Designing a minibinder against a Streptomyces protease

Our target is the extracellular small neutral protease from Streptomyces: TVTVTYDPSNAPSFQQEIANAAQIWNSSVRNVQLRAGGNADFSYYEGNDSRGSYAQTDGHGRGYIFLDYQQNQQYDSTRVTAHETGHVLGLPDHYQGPCSELMSGGGPGPSCTNPYPNAQERSRVNALWANG

We start from this 64-residue minibinder: MKLKKVLFSSHDGREYAALVPEDSGFPVKPSELVPITESEMEILVALPDDDPDVIRIRERILNK

Every structure and outcome here is computed, and none is measured in an assay.

The first design makes two swaps in the binder, phenylalanine 26 to tyrosine and glutamate 42 to serine, and it is predicted to bind as before. The new ring lies against the same target residues as the old, Gln56, Thr57, Arg62, Gly63 and Tyr64. Ser42 gives up a salt bridge to the target's Arg124 at no evident cost. The starting binder remains our reference, the best design so far, on which each new one is built.

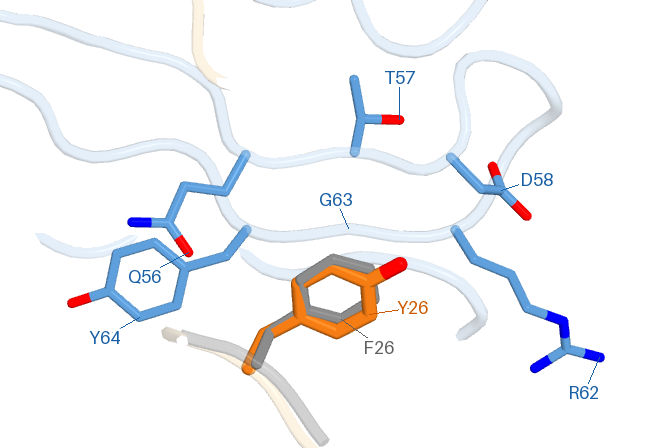
Phenylalanine 26 to tyrosine beside target Gln56, Arg62 and Tyr64, with the old side chain gray, the new one orange and target residues blue. Throughout, dashed lines are the polar contacts of just the one model drawn; the text counts only contacts that most of the models share.

Against the target, leucine 7 to glutamate with phenylalanine 26 to isoleucine makes for a worse predicted binder. In the reference, Leu7 pairs its backbone with the target's Thr57, which the binder's Phe26 also touches. The variant cannot be placed reliably, so we can neither read its contacts nor divide the blame.

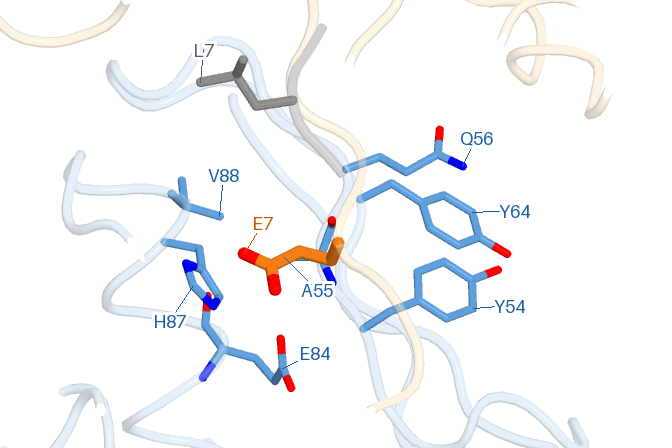
Leucine 7 to glutamate, laid onto the earlier design's pose, near target Ala55, Gln56 and His87.

Now take phenylalanine 26 to threonine. In summary, predicted binding moves in neither direction. Threonine keeps no steady hold on the target, and the binder's neighbouring Pro27 and Val28 lose their contacts with target Tyr64 and Gln56. Apparently this loop matters less than its contacts suggest.

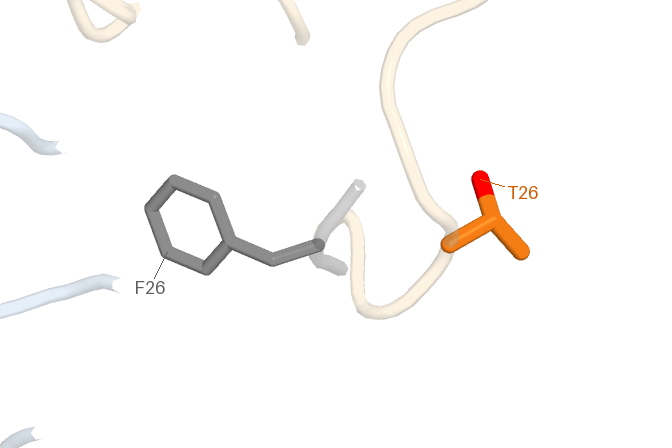
Phenylalanine 26 to threonine, with the old binder laid onto the new pose and no target residue near enough to draw.

We set valine 6 to glutamine against the reference, and its modelled binding is inferior. Val6, on the binder's first strand, only grazes target Gln56 and Thr57, and the variant has no trustworthy placement, so contacts don't explain this. Perhaps valine's branched side chain helps the strand keep its shape.

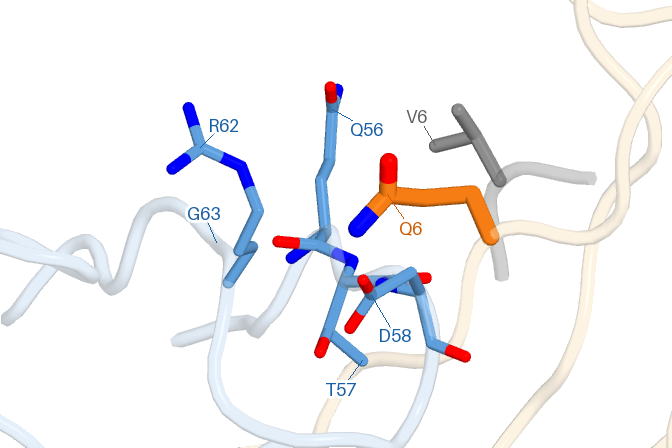
Valine 6 to glutamine, laid onto the earlier design's pose, near target Gln56, Thr57 and Asp58.

Engineered into the reference together, histidine 11 to tyrosine and serine 39 to glutamate tighten predicted binding greatly. The binder's His11 already reaches from a loop in among target Gln71, Tyr75, Val80 and Gly105. The longer tyrosine keeps those neighbours, adds packing against His83, and hydrogen bonds to Arg79 and, through its backbone, to Glu84. Binder position 39 has no lasting contact before or after. That points toward the tyrosine, although the swaps are never separated. Both go forward in the new reference.

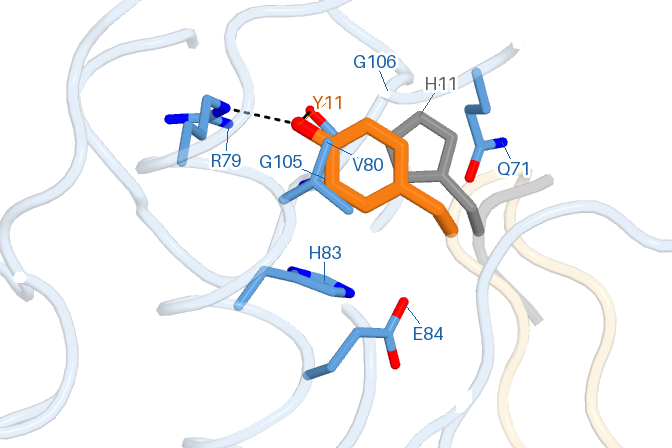
Histidine 11 to tyrosine among target Gln71, Arg79, Val80, His83 and Glu84.

Think of phenylalanine 8 to methionine with phenylalanine 26 to threonine as a downgrade to predicted binding. The binder's Phe8 rests against target Arg51, Tyr54 and Gln56. Methionine lets go of Gln56, and binder Thr26 hardly reaches the target. Since that threonine was tolerated earlier, we might suspect the missing ring at position 8, but the reference has changed, and losing both rings may be what matters.

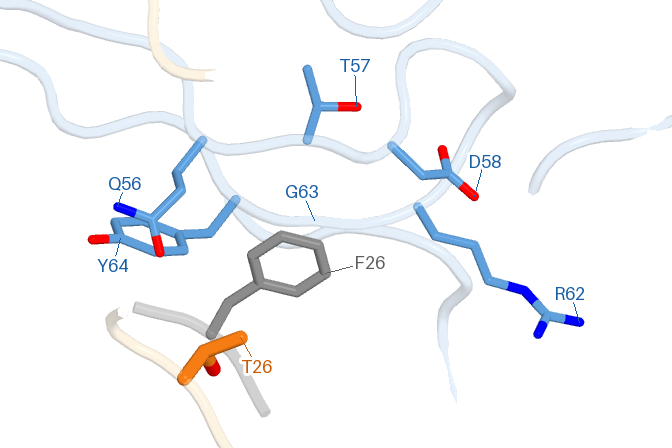
Phenylalanine 26 to threonine beside target Gln56, Arg62 and Tyr64.

Given phenylalanine 8 to leucine and serine 9 to alanine, the binder is now expected to bind far less readily. In the reference, Leu7 and Ser9 pair backbone to backbone with the target strand at Thr57 and Ala55. Here the binder shifts, and its residues 8 and 10 take over those pairings. The strand has slipped by one residue, and binder Tyr11 loses its hold on target Ser53 and Gln71, which plausibly adds to the cost.

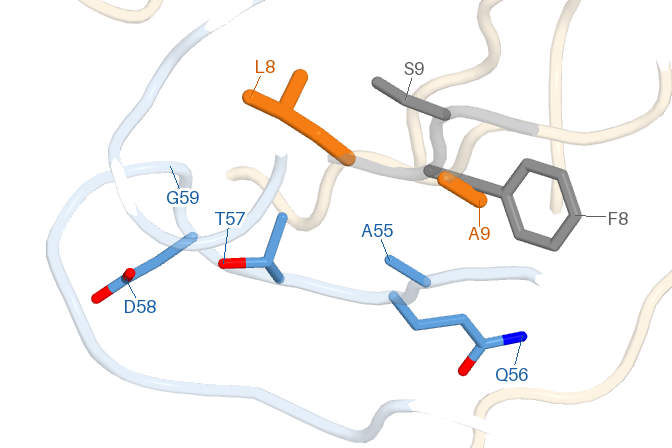
Phenylalanine 8 to leucine and serine 9 to alanine near target Ala55, Gln56 and Thr57, with the old binder laid onto the new pose.

On its own, glutamate 42 to serine makes for an essentially unchanged binder in the prediction. From the binder's helix, glutamate leans on target Pro92 and forms the salt bridge with Arg124, while the short serine scarcely reaches either. Again the bridge looks dispensable, as salt bridges often are when water competes for the charges. We keep the reference.

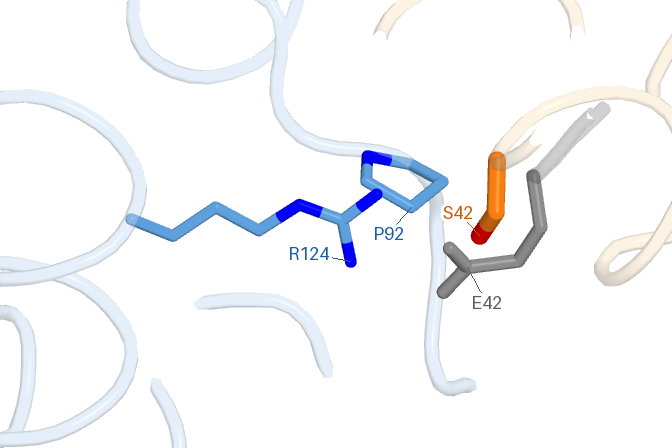
Glutamate 42 to serine beside target Pro92 and Arg124.

For serine 9 to histidine with valine 45 to serine, the direction of predicted binding is steeply downward. The binder's Ser9 sits against target His87 while pairing with Ala55. Histidine does neither, the binder moves, and its backbone bond to target Thr57 breaks. Binder position 45 also loses touch with target Pro92. Crowding at position 9 is a reasonable guess, but either swap could contribute.

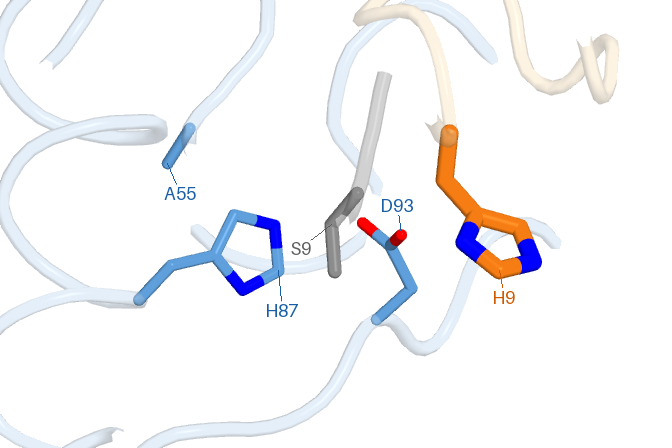
Serine 9 to histidine near target Ala55, His87 and Asp93.

When serine 9 to tyrosine is set against the reference, its computed binding is inferior. The ring ends up away from target His87, lying against Tyr54 and Gln56 and hydrogen bonding to Arg51. The strand slips again, with binder Phe8 replacing Leu7 opposite target Thr57. So a swap at position 9 alone can disturb the pairing.

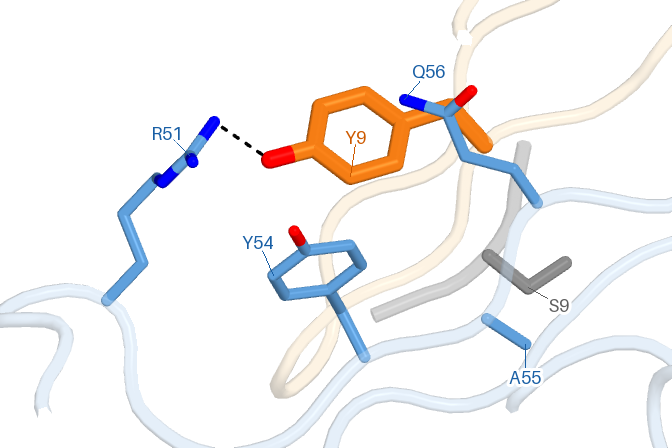
Serine 9 to tyrosine near target Arg51, Tyr54 and Gln56, with the old binder laid onto the new pose.

Built into the reference, tyrosine 11 to tryptophan preserves predicted binding. Tryptophan keeps the backbone bonds to target Ser53 and Gly106 and fills the same pocket, though the hydrogen bonds to Arg79, Glu84 and Gly105 disappear. Broad aromatic packing seems able to stand in for them. With nothing clearly gained, tyrosine stays.

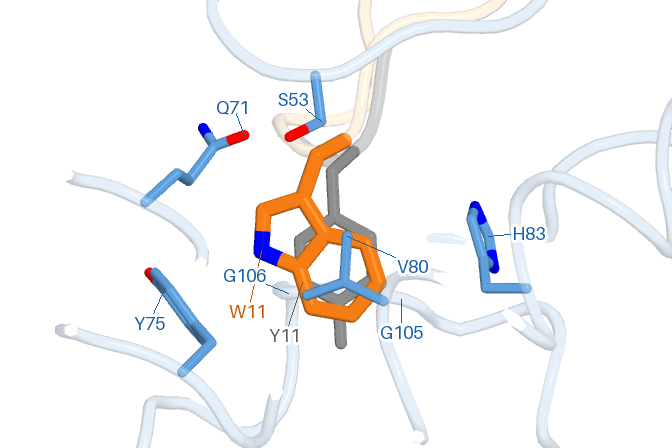
Tyrosine 11 to tryptophan among target Gln71, Tyr75, Val80 and His83.

Think of methionine 41 to tryptophan as an upgrade to modelled binding. From the binder's helix, methionine touches only target Pro92. Tryptophan spreads across Thr57, His87, Leu91 and Pro92 and hydrogen bonds to the backbone of Gly90, so it probably fills space that methionine leaves empty. Meanwhile the binder's Ser9 gains hydrogen bonds to target His87 and Asp93, though its Tyr11 loses the bond to target Glu84. This design becomes the reference.

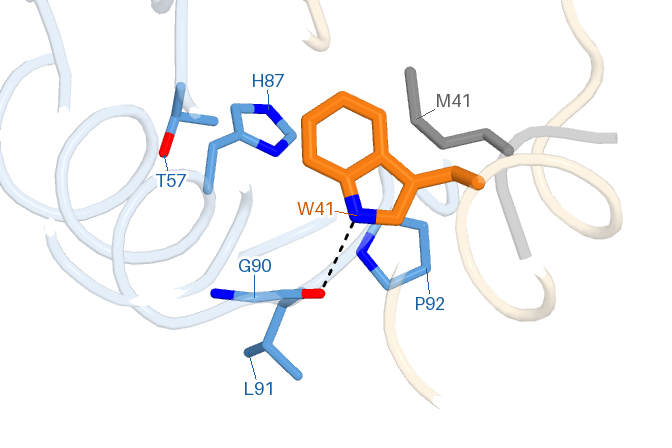
Methionine 41 to tryptophan beside target Thr57, His87, Gly90, Leu91 and Pro92.

With glutamate 38 to lysine, the binder is predicted to bind less readily. Glutamate lies against target Asp93 and His94 and hydrogen bonds to the backbone of Tyr95. Lysine touches Pro92 and His94 but lacks that bond. A likely reason is that a carboxylate can accept a hydrogen bond from a backbone amide, and lysine's charged amine cannot.

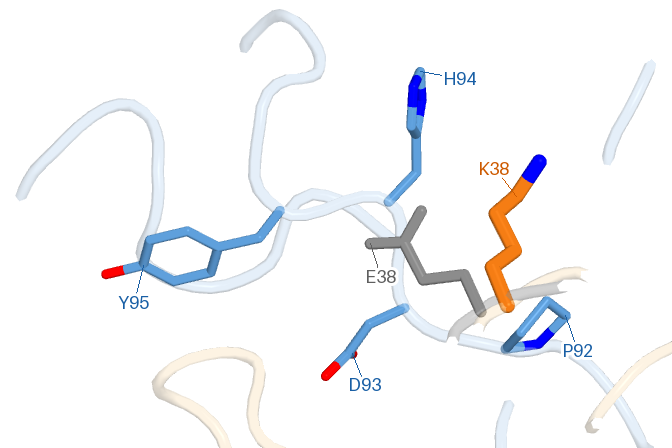
Glutamate 38 to lysine near target Pro92, Asp93, His94 and Tyr95.

Against the target, tyrosine 11 to isoleucine makes for a far worse binder by prediction. Isoleucine keeps the backbone bond to target Ser53 and still touches Gln71 and Gly105, but it loses Tyr75, Arg79, Val80, His83 and Gly106. Recall that tryptophan does as well as tyrosine here. Being hydrophobic is apparently not enough, and the pocket seems to need the reach of a large, flat ring.

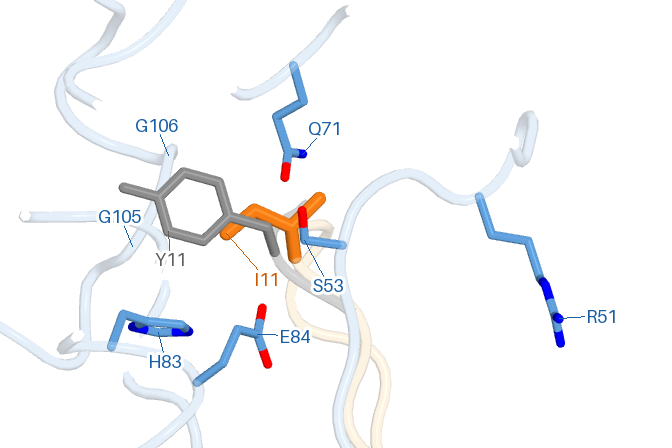
Tyrosine 11 to isoleucine among target Ser53, Gln71, His83 and Gly105.

For serine 9 to threonine, the computed direction of binding is sharply downward. We add just one methyl group, yet the bonds to target Ala55, His87 and Asp93 vanish. The binder shifts, its Leu7 unpairs from target Thr57, and the threonine lands against target Tyr95. Together with the histidine and tyrosine designs, this suggests there is little room for anything larger than serine.

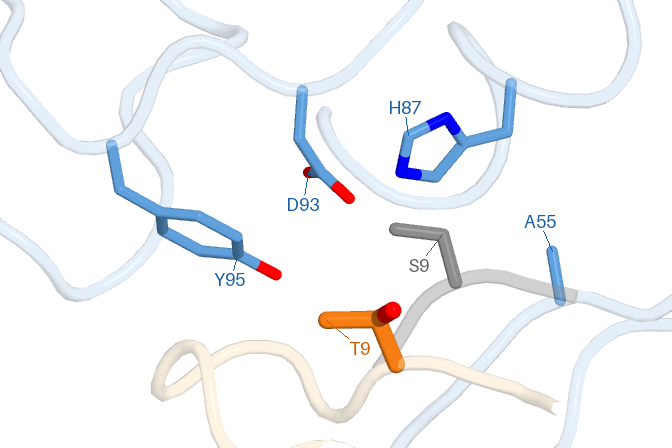
Serine 9 to threonine near target Ala55, His87, Asp93 and Tyr95.

We set phenylalanine 8 to tyrosine against the reference, and the two are about indistinguishable in predicted binding. The ring still rests on target Tyr54 and Gln56, though no longer on Arg51. The added hydroxyl finds no hydrogen bond partner on the target, so it seems to offer little, and phenylalanine stays.

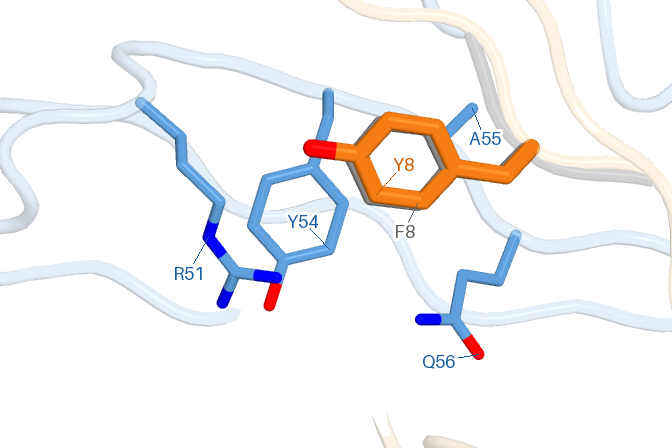
Phenylalanine 8 to tyrosine beside target Arg51, Tyr54 and Gln56.

The best design overall therefore carries histidine 11 to tyrosine, serine 39 to glutamate and methionine 41 to tryptophan. Its interface is modelled with confidence, and its predicted binding is far better than that of our starting binder.

Here is its sequence: MKLKKVLFSSYDGREYAALVPEDSGFPVKPSELVPITEEEWEILVALPDDDPDVIRIRERILNK

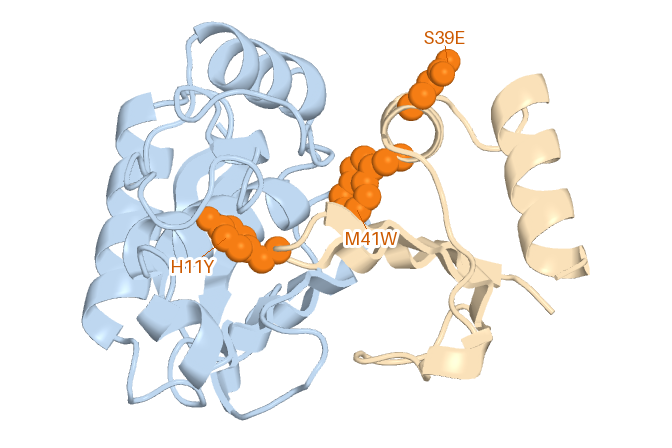
The whole final complex, with the target pale blue, the binder pale orange and the side chains that differ from the start as orange spheres.

So what does this target want? The predictions favor a binder strand whose positions 7 and 9 pair with target Thr57 and Ala55, with a small serine at 9 beside target His87 and Asp93. They favor a large aromatic, tyrosine or tryptophan, at binder position 11, in the pocket lined by target Tyr75, Val80 and His83. On the binder's helix, they favor tryptophan at 41, covering target His87, Leu91 and Pro92, and glutamate at 38, meeting the backbone of target Tyr95. Keeping valine at binder position 6 and an aromatic ring at 8 looks prudent, while 26 and 42 appear more forgiving when changed alone. The swaps they would have us avoid are anything bulkier than serine at 9, isoleucine at 11, lysine at 38, glutamine at 6, and whatever pushes that first strand out of register.